The surface that the binder covers on this target is a mostly helical face with two characters. One part is greasy, lined with leucines and isoleucines. The other is smaller and more polar, with serines at the start of a helix, an aspartate just before them, and a few basic side chains near the edge. The target is an anti-sigma factor antagonist from Actinomycetes, a kind of protein that frees sigma factors by binding the anti-sigma factors that hold them. The binder is a small three-helix protein. These binding outcomes were computed, not measured, and so were the structures.

Target sequence: MRIRTESGIGHTTVSLAGRFDAHEIGDFRKVVDLLIGPGSATLRLDLSNVVFVDSSALAEMLRSQKAAKAVGGEVILVNVSDPVRIILELTELQQVFTLESRTDPTTTTTTTTTTTTTTTTS

Starting binder sequence: NNDDNLPETEAARRTRIATLRRIGEFMRMIAEAGDDAEAIARIRKEIVSYMLGVMDRVPDNGQLIRAISPGFDSLLAVLRRRILRIERLAAANQ

Here is the predicted structure of the unmutated complex.
Amino acid sequence: MRIRTESGIGHTTVSLAGRFDAHEIGDFRKVVDLLIGPGSATLRLDLSNVVFVDSSALAEMLRSQKAAKAVGGEVILVNVSDPVRIILELTELQQVFTLESRTDPTTTTTTTTTTTTTTTTS
Amino acid sequence: NNDDNLPETEAARRTRIATLRRIGEFMRMIAEAGDDAEAIARIRKEIVSYMLGVMDRVPDNGQLIRAISPGFDSLLAVLRRRILRIERLAAANQ
């Protein structure tokens, strides 16, 4: 799995690509724990390129949410892919997270006039 | 703290054994419930609560996580198949 971090205004985006499973928990936790610190830490977890999640990855996302909230932040799930959505619905854990979808900027969506949803149509 | 590639601790071994045993019990509960949608819905909540509770107690021990997650994945797959079967049966009765 690849992990990329990008700083934004008031948040950090953590983008995952590939398989998120038990072998990836250590690397993921290390990144999250580095980003969550004193003060407020809001993480946007971009899951659009995640093709598989297992039970341990799901539990680790919940642990990350608890850790973020303990310091006044949160974990927001962005662009949940079908494999991730299925396990979230199966376990009924989608309500534990703020779910956010972004207009895909590589499509014709910039002409959609509806600017509304999340903060970032363009 | 000291969770490099050390041998499995006694506490971790007990957690692994208890977890795998409990997963087997959940598998049996699903089998015994059959296509009873209400029973399966209750079992689903118990599975999720148990799984999250175990994972919350597993600190930075990657060895233990890797030892138990395949069992939970199998359990979730069995649960999902049962739920999909129940949904198909409900659709067929319309």
């Amino acid at each position: 799995m690849r992990i990329r971090t990008e700083s934004g205004i008031g948040h950090t985006t953590v983008s995952l690509a590939g398989r998120f499973d038990a072998h990836e928990i250590g690397d993921f936790r290390k990144v999250v724990d580095l980003l969550i610190g004193p003060g407020s830490a809001t993480l946007r977890l971009d899951l659009s390129n995640v093709v598989f999640v297992d039970s341990s990855a799901l539990a680790e996302m919940l642990r990350s949410q608890k850790a973020a909230k303990a310091v006044g932040g949160e974990v927001i799930l962005v662009n949940v892919s079908d494999p991730v959505r299925i396990i979230l619905e199966l376990t009924e854990l989608q309500q534990v997270f703020t779910l956010e979808s972004r207009t895909d900027p590589t499509t014709t969506t910039t002409t959609t006039t509806t600017t509304t949803t999340t903060t970032t149509t363009s | 703290n000291n969770d490099d590639n050390l041998p499995e601790t006694e506490a971790a071994r007990r957690t692994r054994i208890a977890t795998l045993r409990r997963i087997g019990e959940f598998m049996r509960m699903i089998a015994e419930a059959g296509d009873d949608a209400e029973a399966i819905a209750r079992i689903r909540k118990e599975i999720v609560s148990y799984m999250l509770g175990v994972m919350d107690r597993v600190p930075d021990n990657g060895q233990l996580i890797r030892a138990i997650s395949p069992g939970f994945d199998s359990l979730l797959a069995v649960l999902r198949r049962r739920i999909l079967r129940i949904e198909r049966l409900a659709a067929a009765n319309q």

In the starting model, binder helices 2 and 3 do the work. On helix 2, R44 pairs with target E92 and hydrogen-bonds to the backbone of target L90, V48 rests on target T91, L52 sits among target A59, L62 and L93, M55 covers target S56 and A59, and D56 pairs with target K66. In the loop that follows, D60 pairs with target R29. On helix 3, R66 lies over target H23, S69 and D73 meet target S55, and L76, L79 and R80 cover target L90, with R80 also reaching I86. This starting design is the first incumbent, and each design below changes the incumbent of the moment.

The first change is L76P, on binder helix 3. The interface with the target after L76P is plausibly much less stable, so the incumbent stays. L76 rests on target L90 in the greasy patch. With proline there, the model finds no docked arrangement it can trust, so no new contacts can be read. Proline fits poorly inside a helix, which probably disturbs the segment that presents this side chain.

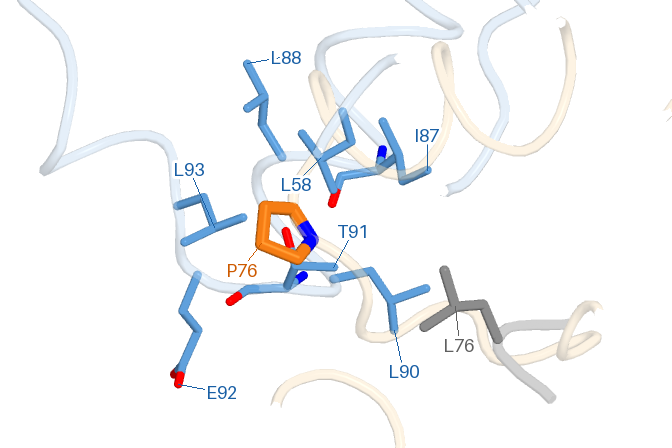
Close-up of L76P laid onto the earlier design's pose, with the old side chain in gray, the new one in orange and target residues L58, I87, L88, L90, T91, E92 and L93 in blue. The close-ups each come from a single predicted structure, whose polar contacts are dashed; a bond that most other predictions lack is treated as absent in the text.

The next design puts a smaller side chain at the same place, L76A. Binder with L76A: predicted to be a far weaker hit than the incumbent, which is kept. Alanine is at home in a helix, so backbone disruption is not the obvious problem here. What goes is most of the nonpolar bulk facing target L90, and that loss probably matters, although the docked position is again too uncertain to show what alanine touches.

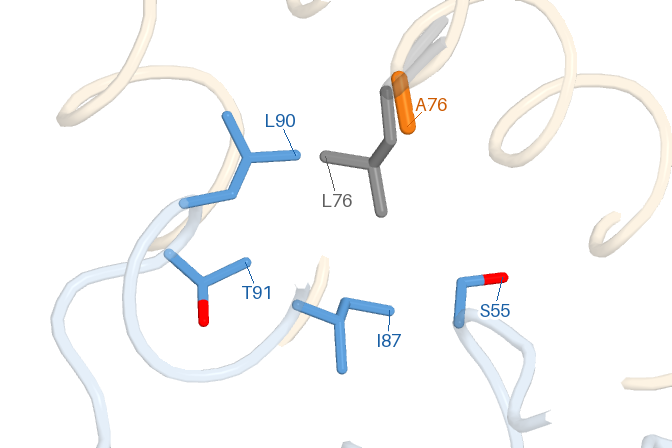
Close-up of L76A laid onto the earlier design's pose, with target residues S55, I87, L90 and T91.

D56L swaps an acid for a greasy side chain near the end of binder helix 2. Our calculations indicate that D56L disfavors complex formation with the target, and the incumbent remains. D56 forms a salt bridge with target K66; L56 instead lies against target L62 and R63. Other contacts appear too, with binder R44 touching target L90, K45 pairing with E92 and L76 reaching T91. These gains seem not to repay the lost charge pairing with K66.

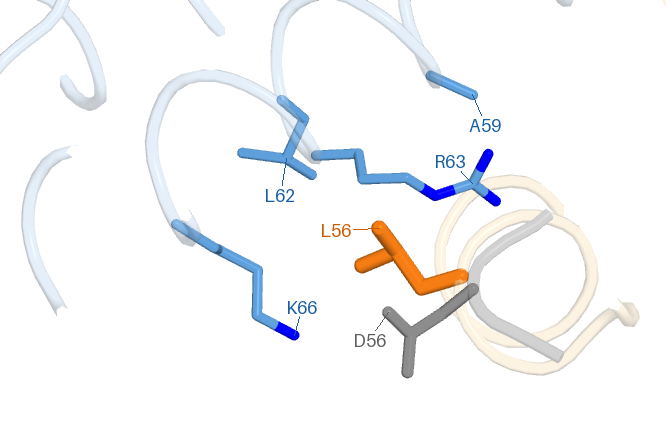
Close-up of D56L, with target residues A59, L62, R63 and K66.

R44F replaces a long basic side chain on binder helix 2 with an aromatic one. Engagement of the target by the R44F variant is predicted to wane sharply, and the incumbent holds. R44 pairs with target E92 and hydrogen-bonds to the backbone of target L90. Phenylalanine has no charge and no hydrogen-bonding group in its side chain, so it can do neither, which is a likely reason for the loss. The model offers no dependable placement for F44.

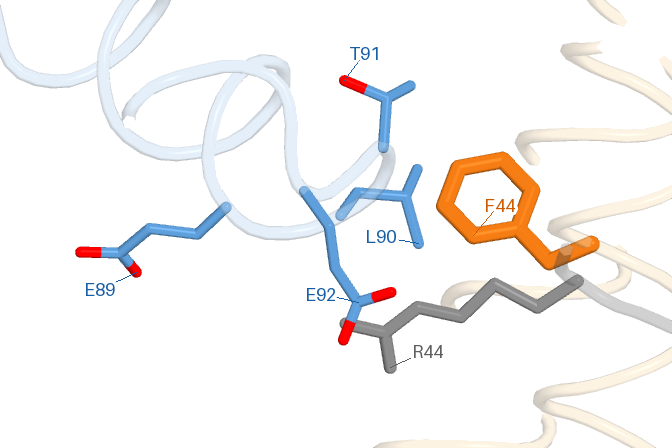
Close-up of R44F laid onto the earlier design's pose, with target residues E89, L90, T91 and E92.

P59E changes the loop between binder helices 2 and 3. With P59E in place, predicted binding rises, and this design becomes the incumbent. P59 has no lasting contact with the target, whereas the backbone of E59 hydrogen-bonds to target R29. The change also brings a negative charge into the neighborhood of that basic residue, which is plausibly favorable even though no salt bridge from E59 is seen.

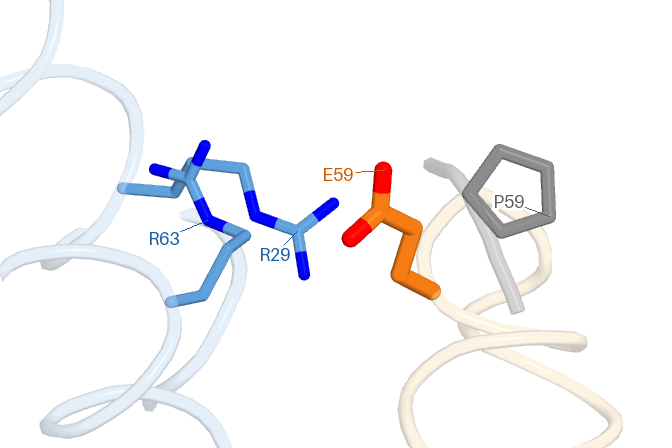
Close-up of P59E, with target residues R29 and R63.

D73Q, on binder helix 3, is made in the design that now carries E59. The interface with the target after D73Q is plausibly far less stable, and the incumbent is unchanged. The side chain of D73 hydrogen-bonds to target S55 and to its backbone, despite sitting near the like charge of target D54. Q73 keeps the bond to the S55 backbone and touches target F52 and D54, but loses the one to the S55 side chain. Removing the charge clash might look helpful, yet glutamine, longer and neutral, seems a poor stand-in for aspartate. New contacts from binder R44 to L90 and F72 to S55 do not offset this.

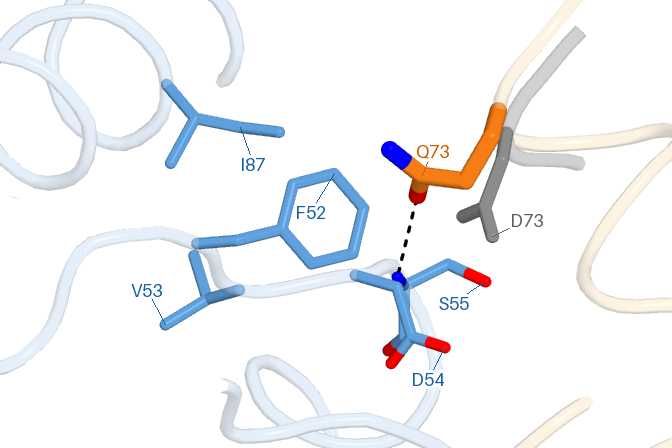
Close-up of D73Q, with target residues F52, V53, D54, S55 and I87.

D73A trims the same side chain back to a methyl group. Binder with D73A: a much weaker hit than the incumbent by prediction, and it is set aside. A73 only grazes target F52, and both hydrogen bonds to target S55 are gone, as is the one from the backbone of E59 to target R29. Binder R44, F72 and L76 pick up contacts with L90, S55 and T91 respectively. Alanine has no polar group to offer the serine, the likeliest source of the loss.

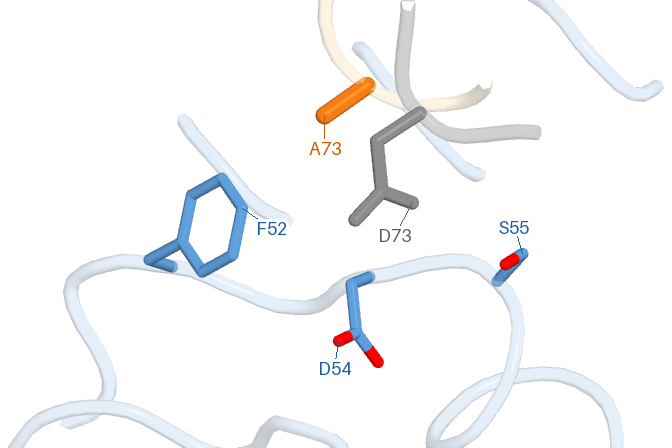
Close-up of D73A, with target residues F52, D54 and S55.

S69T adds a single methyl group on binder helix 3. Our calculations indicate that S69T favors complex formation with the target, so T69 joins E59 in the incumbent. The backbone of S69 hydrogen-bonds to target S55. That bond is no longer seen with T69, which instead nestles against target A22, D54 and S56, while binder V48 now also touches L93. The extra methyl probably fills space that serine leaves open.

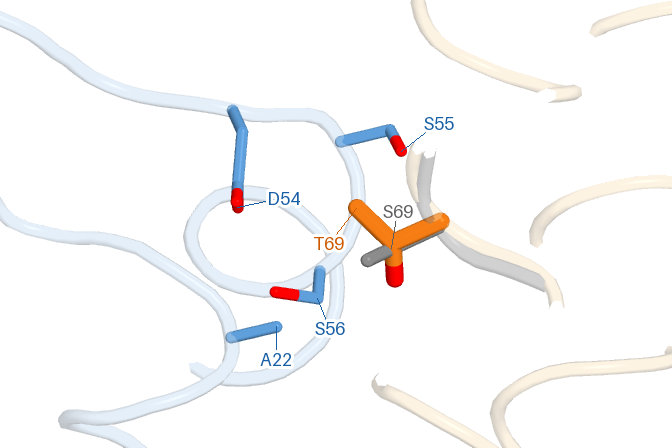
Close-up of S69T, with target residues A22, D54, S55 and S56.

M55Y places an aromatic side chain with a hydroxyl toward the end of binder helix 2. Engagement of the target by the M55Y variant is predicted to intensify, and it becomes the incumbent, carrying E59, T69 and Y55. M55 covers target S56 and A59 without a hydrogen bond. Y55 keeps that cover, extends it to S55, and hydrogen-bonds to S55 and to the backbone of S56. A side chain that is both broad and polar plausibly suits this serine-rich spot better than a purely greasy one.

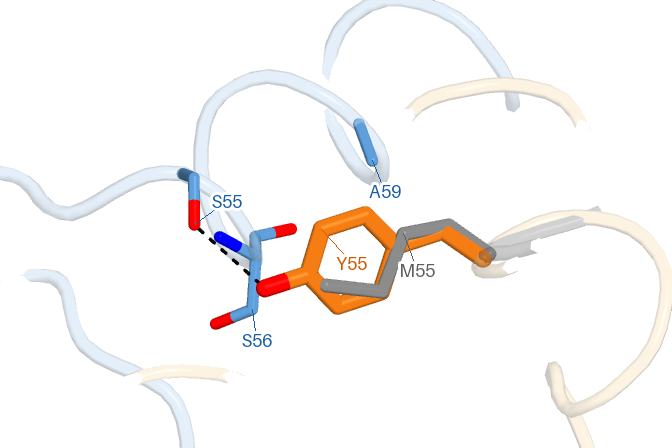
Close-up of M55Y, with target residues S55, S56 and A59.

L76V returns to the greasy patch with a modest trim. With L76V in place, predicted binding falls, and the incumbent stays. In this background L76 touches both target I87 and L90; V76 keeps only L90. Binder Y55 also loses its hydrogen bond to S55, and D60 its salt bridge with R29. Valine is shorter than leucine, which plausibly explains the missing reach to I87, though the more distant losses may contribute as well.

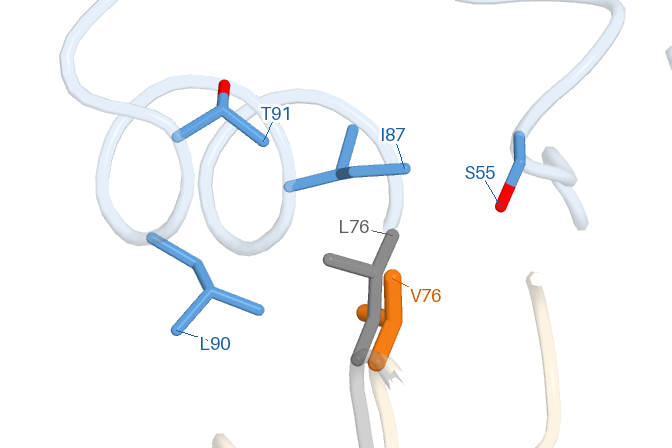
Close-up of L76V, with target residues S55, I87, L90 and T91.

L52P puts a proline within binder helix 2. The interface with the target after L52P is plausibly far less stable, leaving the incumbent in place. L52 sits among target A59, L62 and L93, and the proline variant has no docked position worth interpreting. Proline is a poor fit inside a helix and is also smaller than leucine, so this result cannot say whether the shape of the helix or the lost side chain matters more.

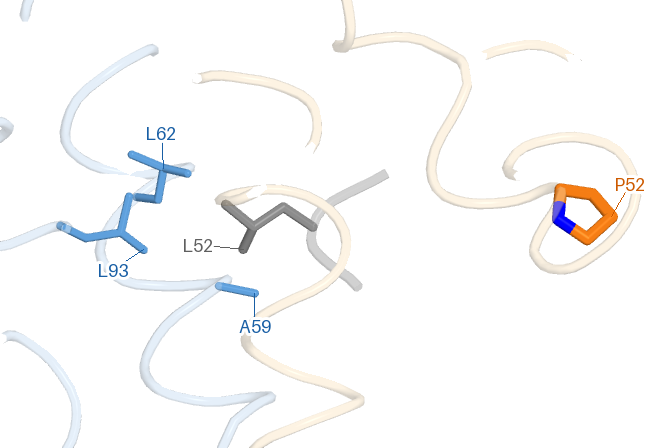
Close-up of L52P laid onto the earlier design's pose, with target residues A59, L62 and L93.

F72N exchanges an aromatic residue on binder helix 3 for a small polar one. Binder with F72N: predicted to be a far weaker hit than the incumbent, which is retained. F72 makes only glancing contact with target S55, so the interface does not explain so large an effect. Nor does the variant settle into a believable complex that might supply a reason.

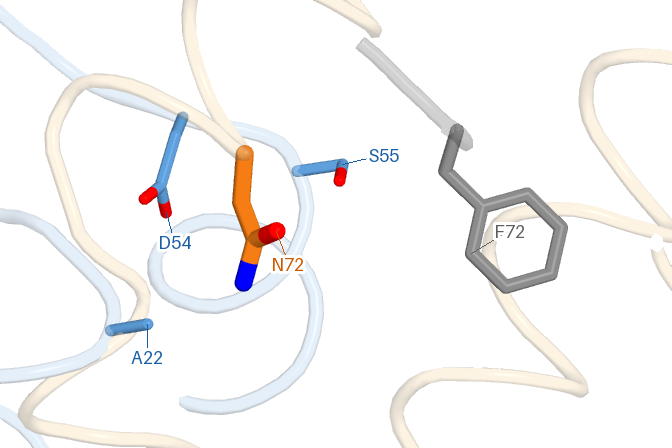
Close-up of F72N laid onto the earlier design's pose, with target residues A22, D54 and S55.

R80V shortens a side chain toward the end of binder helix 3. Our calculations indicate that R80V strongly disfavors complex formation with the target, and the incumbent is kept. R80 lies along target I86 and L90, while V80 reaches only L90. Nearby, binder L52 lets go of L93 and L76 loses both I87 and L90, with R44 gaining T91 in partial return. R80 has no charged partner here, so it is probably the length of the arginine that counts.

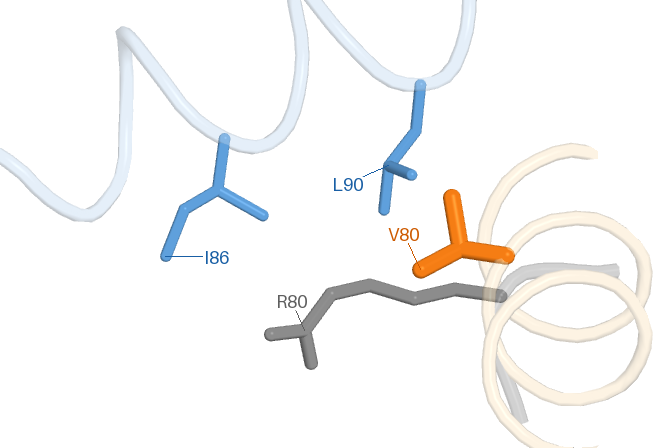
Close-up of R80V, with target residues I86 and L90.

L76A appears again, now alongside E59, T69 and Y55. Engagement of the target by the L76A variant is predicted to wane severely, so the incumbent survives. A76 still touches target L90 but no longer I87, and the whole binder sits differently on the target. Alanine is probably too small to fill this part of the patch, and the changed surroundings do not rescue it.

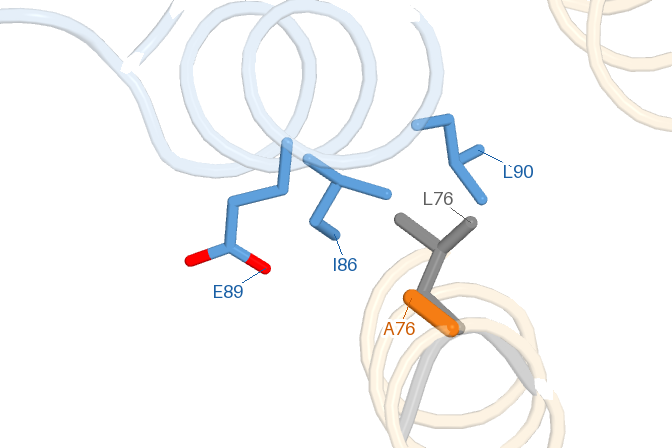
Close-up of L76A with the old binder laid onto the new pose, showing target residues I86, E89 and L90.

D73Y tries a large aromatic side chain where the aspartate meets target S55. With D73Y in place, predicted binding falls steeply, and the incumbent stands. D73 makes its two hydrogen bonds to S55 and its backbone from a compact side chain. Tyrosine is far bulkier and carries no acid, so it probably cannot take over that role; the model gives no reliable position in which to check.

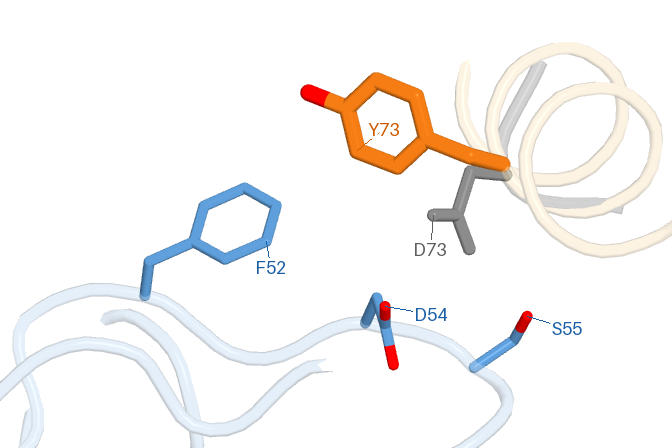
Close-up of D73Y laid onto the earlier design's pose, with target residues F52, D54 and S55.

E59D shortens the loop acid by one carbon. The interface with the target after E59D is plausibly about as stable as before, and the incumbent keeps E59. The backbone of D59 still hydrogen-bonds to target R29, although binder D60 loses its salt bridge with the same arginine. The negative charge at position 59 is preserved, which may be why the shorter acid serves about equally well.

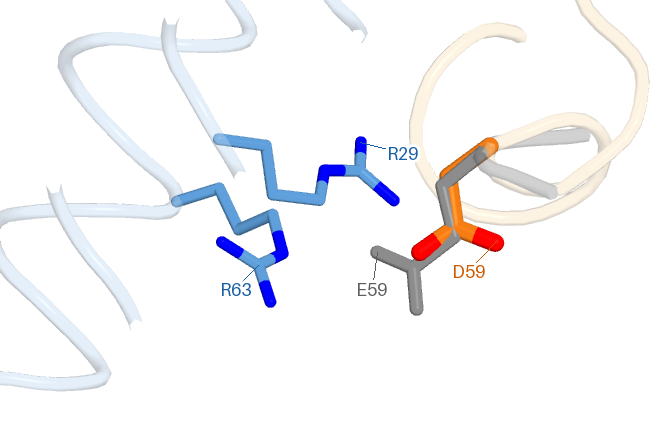
Close-up of E59D, with target residues R29 and R63.

A77L enlarges a residue on binder helix 3 that has no lasting contact with the target. Binder with A77L: a comparable hit to the incumbent by prediction, so nothing is carried forward. L77 finds no steady partner on the target either, and added greasy bulk that meets nothing there would be expected to do little.

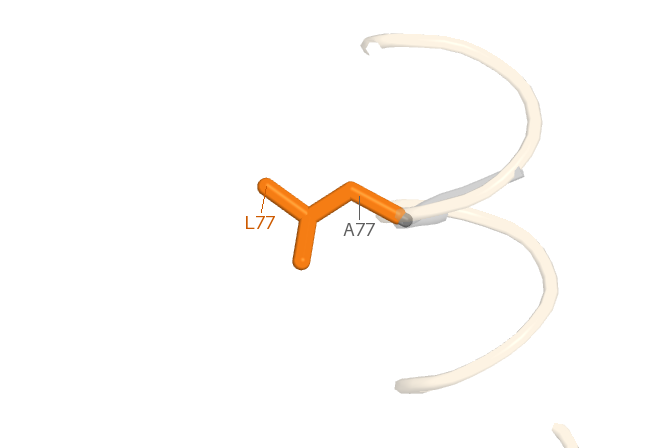
Close-up of A77L, with no target residue close enough to be drawn.

A11E adds a negative charge on binder helix 1. Our calculations indicate that A11E is roughly neutral toward complex formation with the target, and the incumbent is again unchanged. Neither alanine nor glutamate holds a steady contact with the target at this position, so the new charge has no evident partner there.

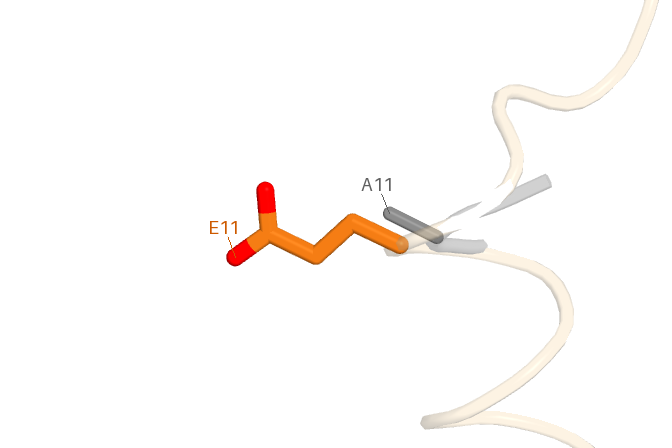
Close-up of A11E, with no target residue close enough to be drawn.

The overall best is therefore the design carrying P59E, S69T and M55Y, which is predicted to bind far better than the starting design.

Final binder sequence: NNDDNLPETEAARRTRIATLRRIGEFMRMIAEAGDDAEAIARIRKEIVSYMLGVYDRVEDNGQLIRAITPGFDSLLAVLRRRILRIERLAAANQ

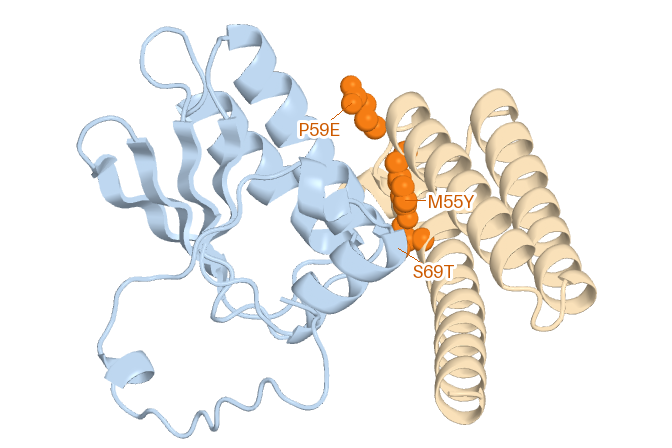
The whole final complex, with the target in pale blue, the binder in pale orange and the side chains that differ from the start shown as orange spheres.

Taken together, the predictions favor a binder that treats the two parts of this surface differently. Against the greasy patch around target I87 and L90, position 76 wants a full-sized leucine: valine is predicted to be worse, and alanine and proline much worse. R80 appears to help by laying its length over I86 and L90, since valine there is strongly disfavored. L52 covers the neighboring A59, L62 and L93, but only proline has been tried in its place, so the lesson is to avoid proline there, not that leucine is the only choice.

Around target S55 and S56, polar groups earn their place. Position 73 favors aspartate, even beside target D54; glutamine, alanine and tyrosine are all predicted to be far worse. Position 55 favors tyrosine over methionine, combining aromatic cover with hydrogen bonds, and position 69 favors threonine over serine, perhaps for its little extra bulk.

Charge matters at the edges. R44 suits target E92 and the backbone of L90, where phenylalanine does not. D56 suits K66 better than leucine does, and an acid at position 59, glutamate or aspartate, is favored over proline near R29. F72 is best left alone, at least in preference to asparagine, though the reason remains unclear. Positions 11 and 77 have no steady contact with the target, and the changes tried there are predicted to make little difference.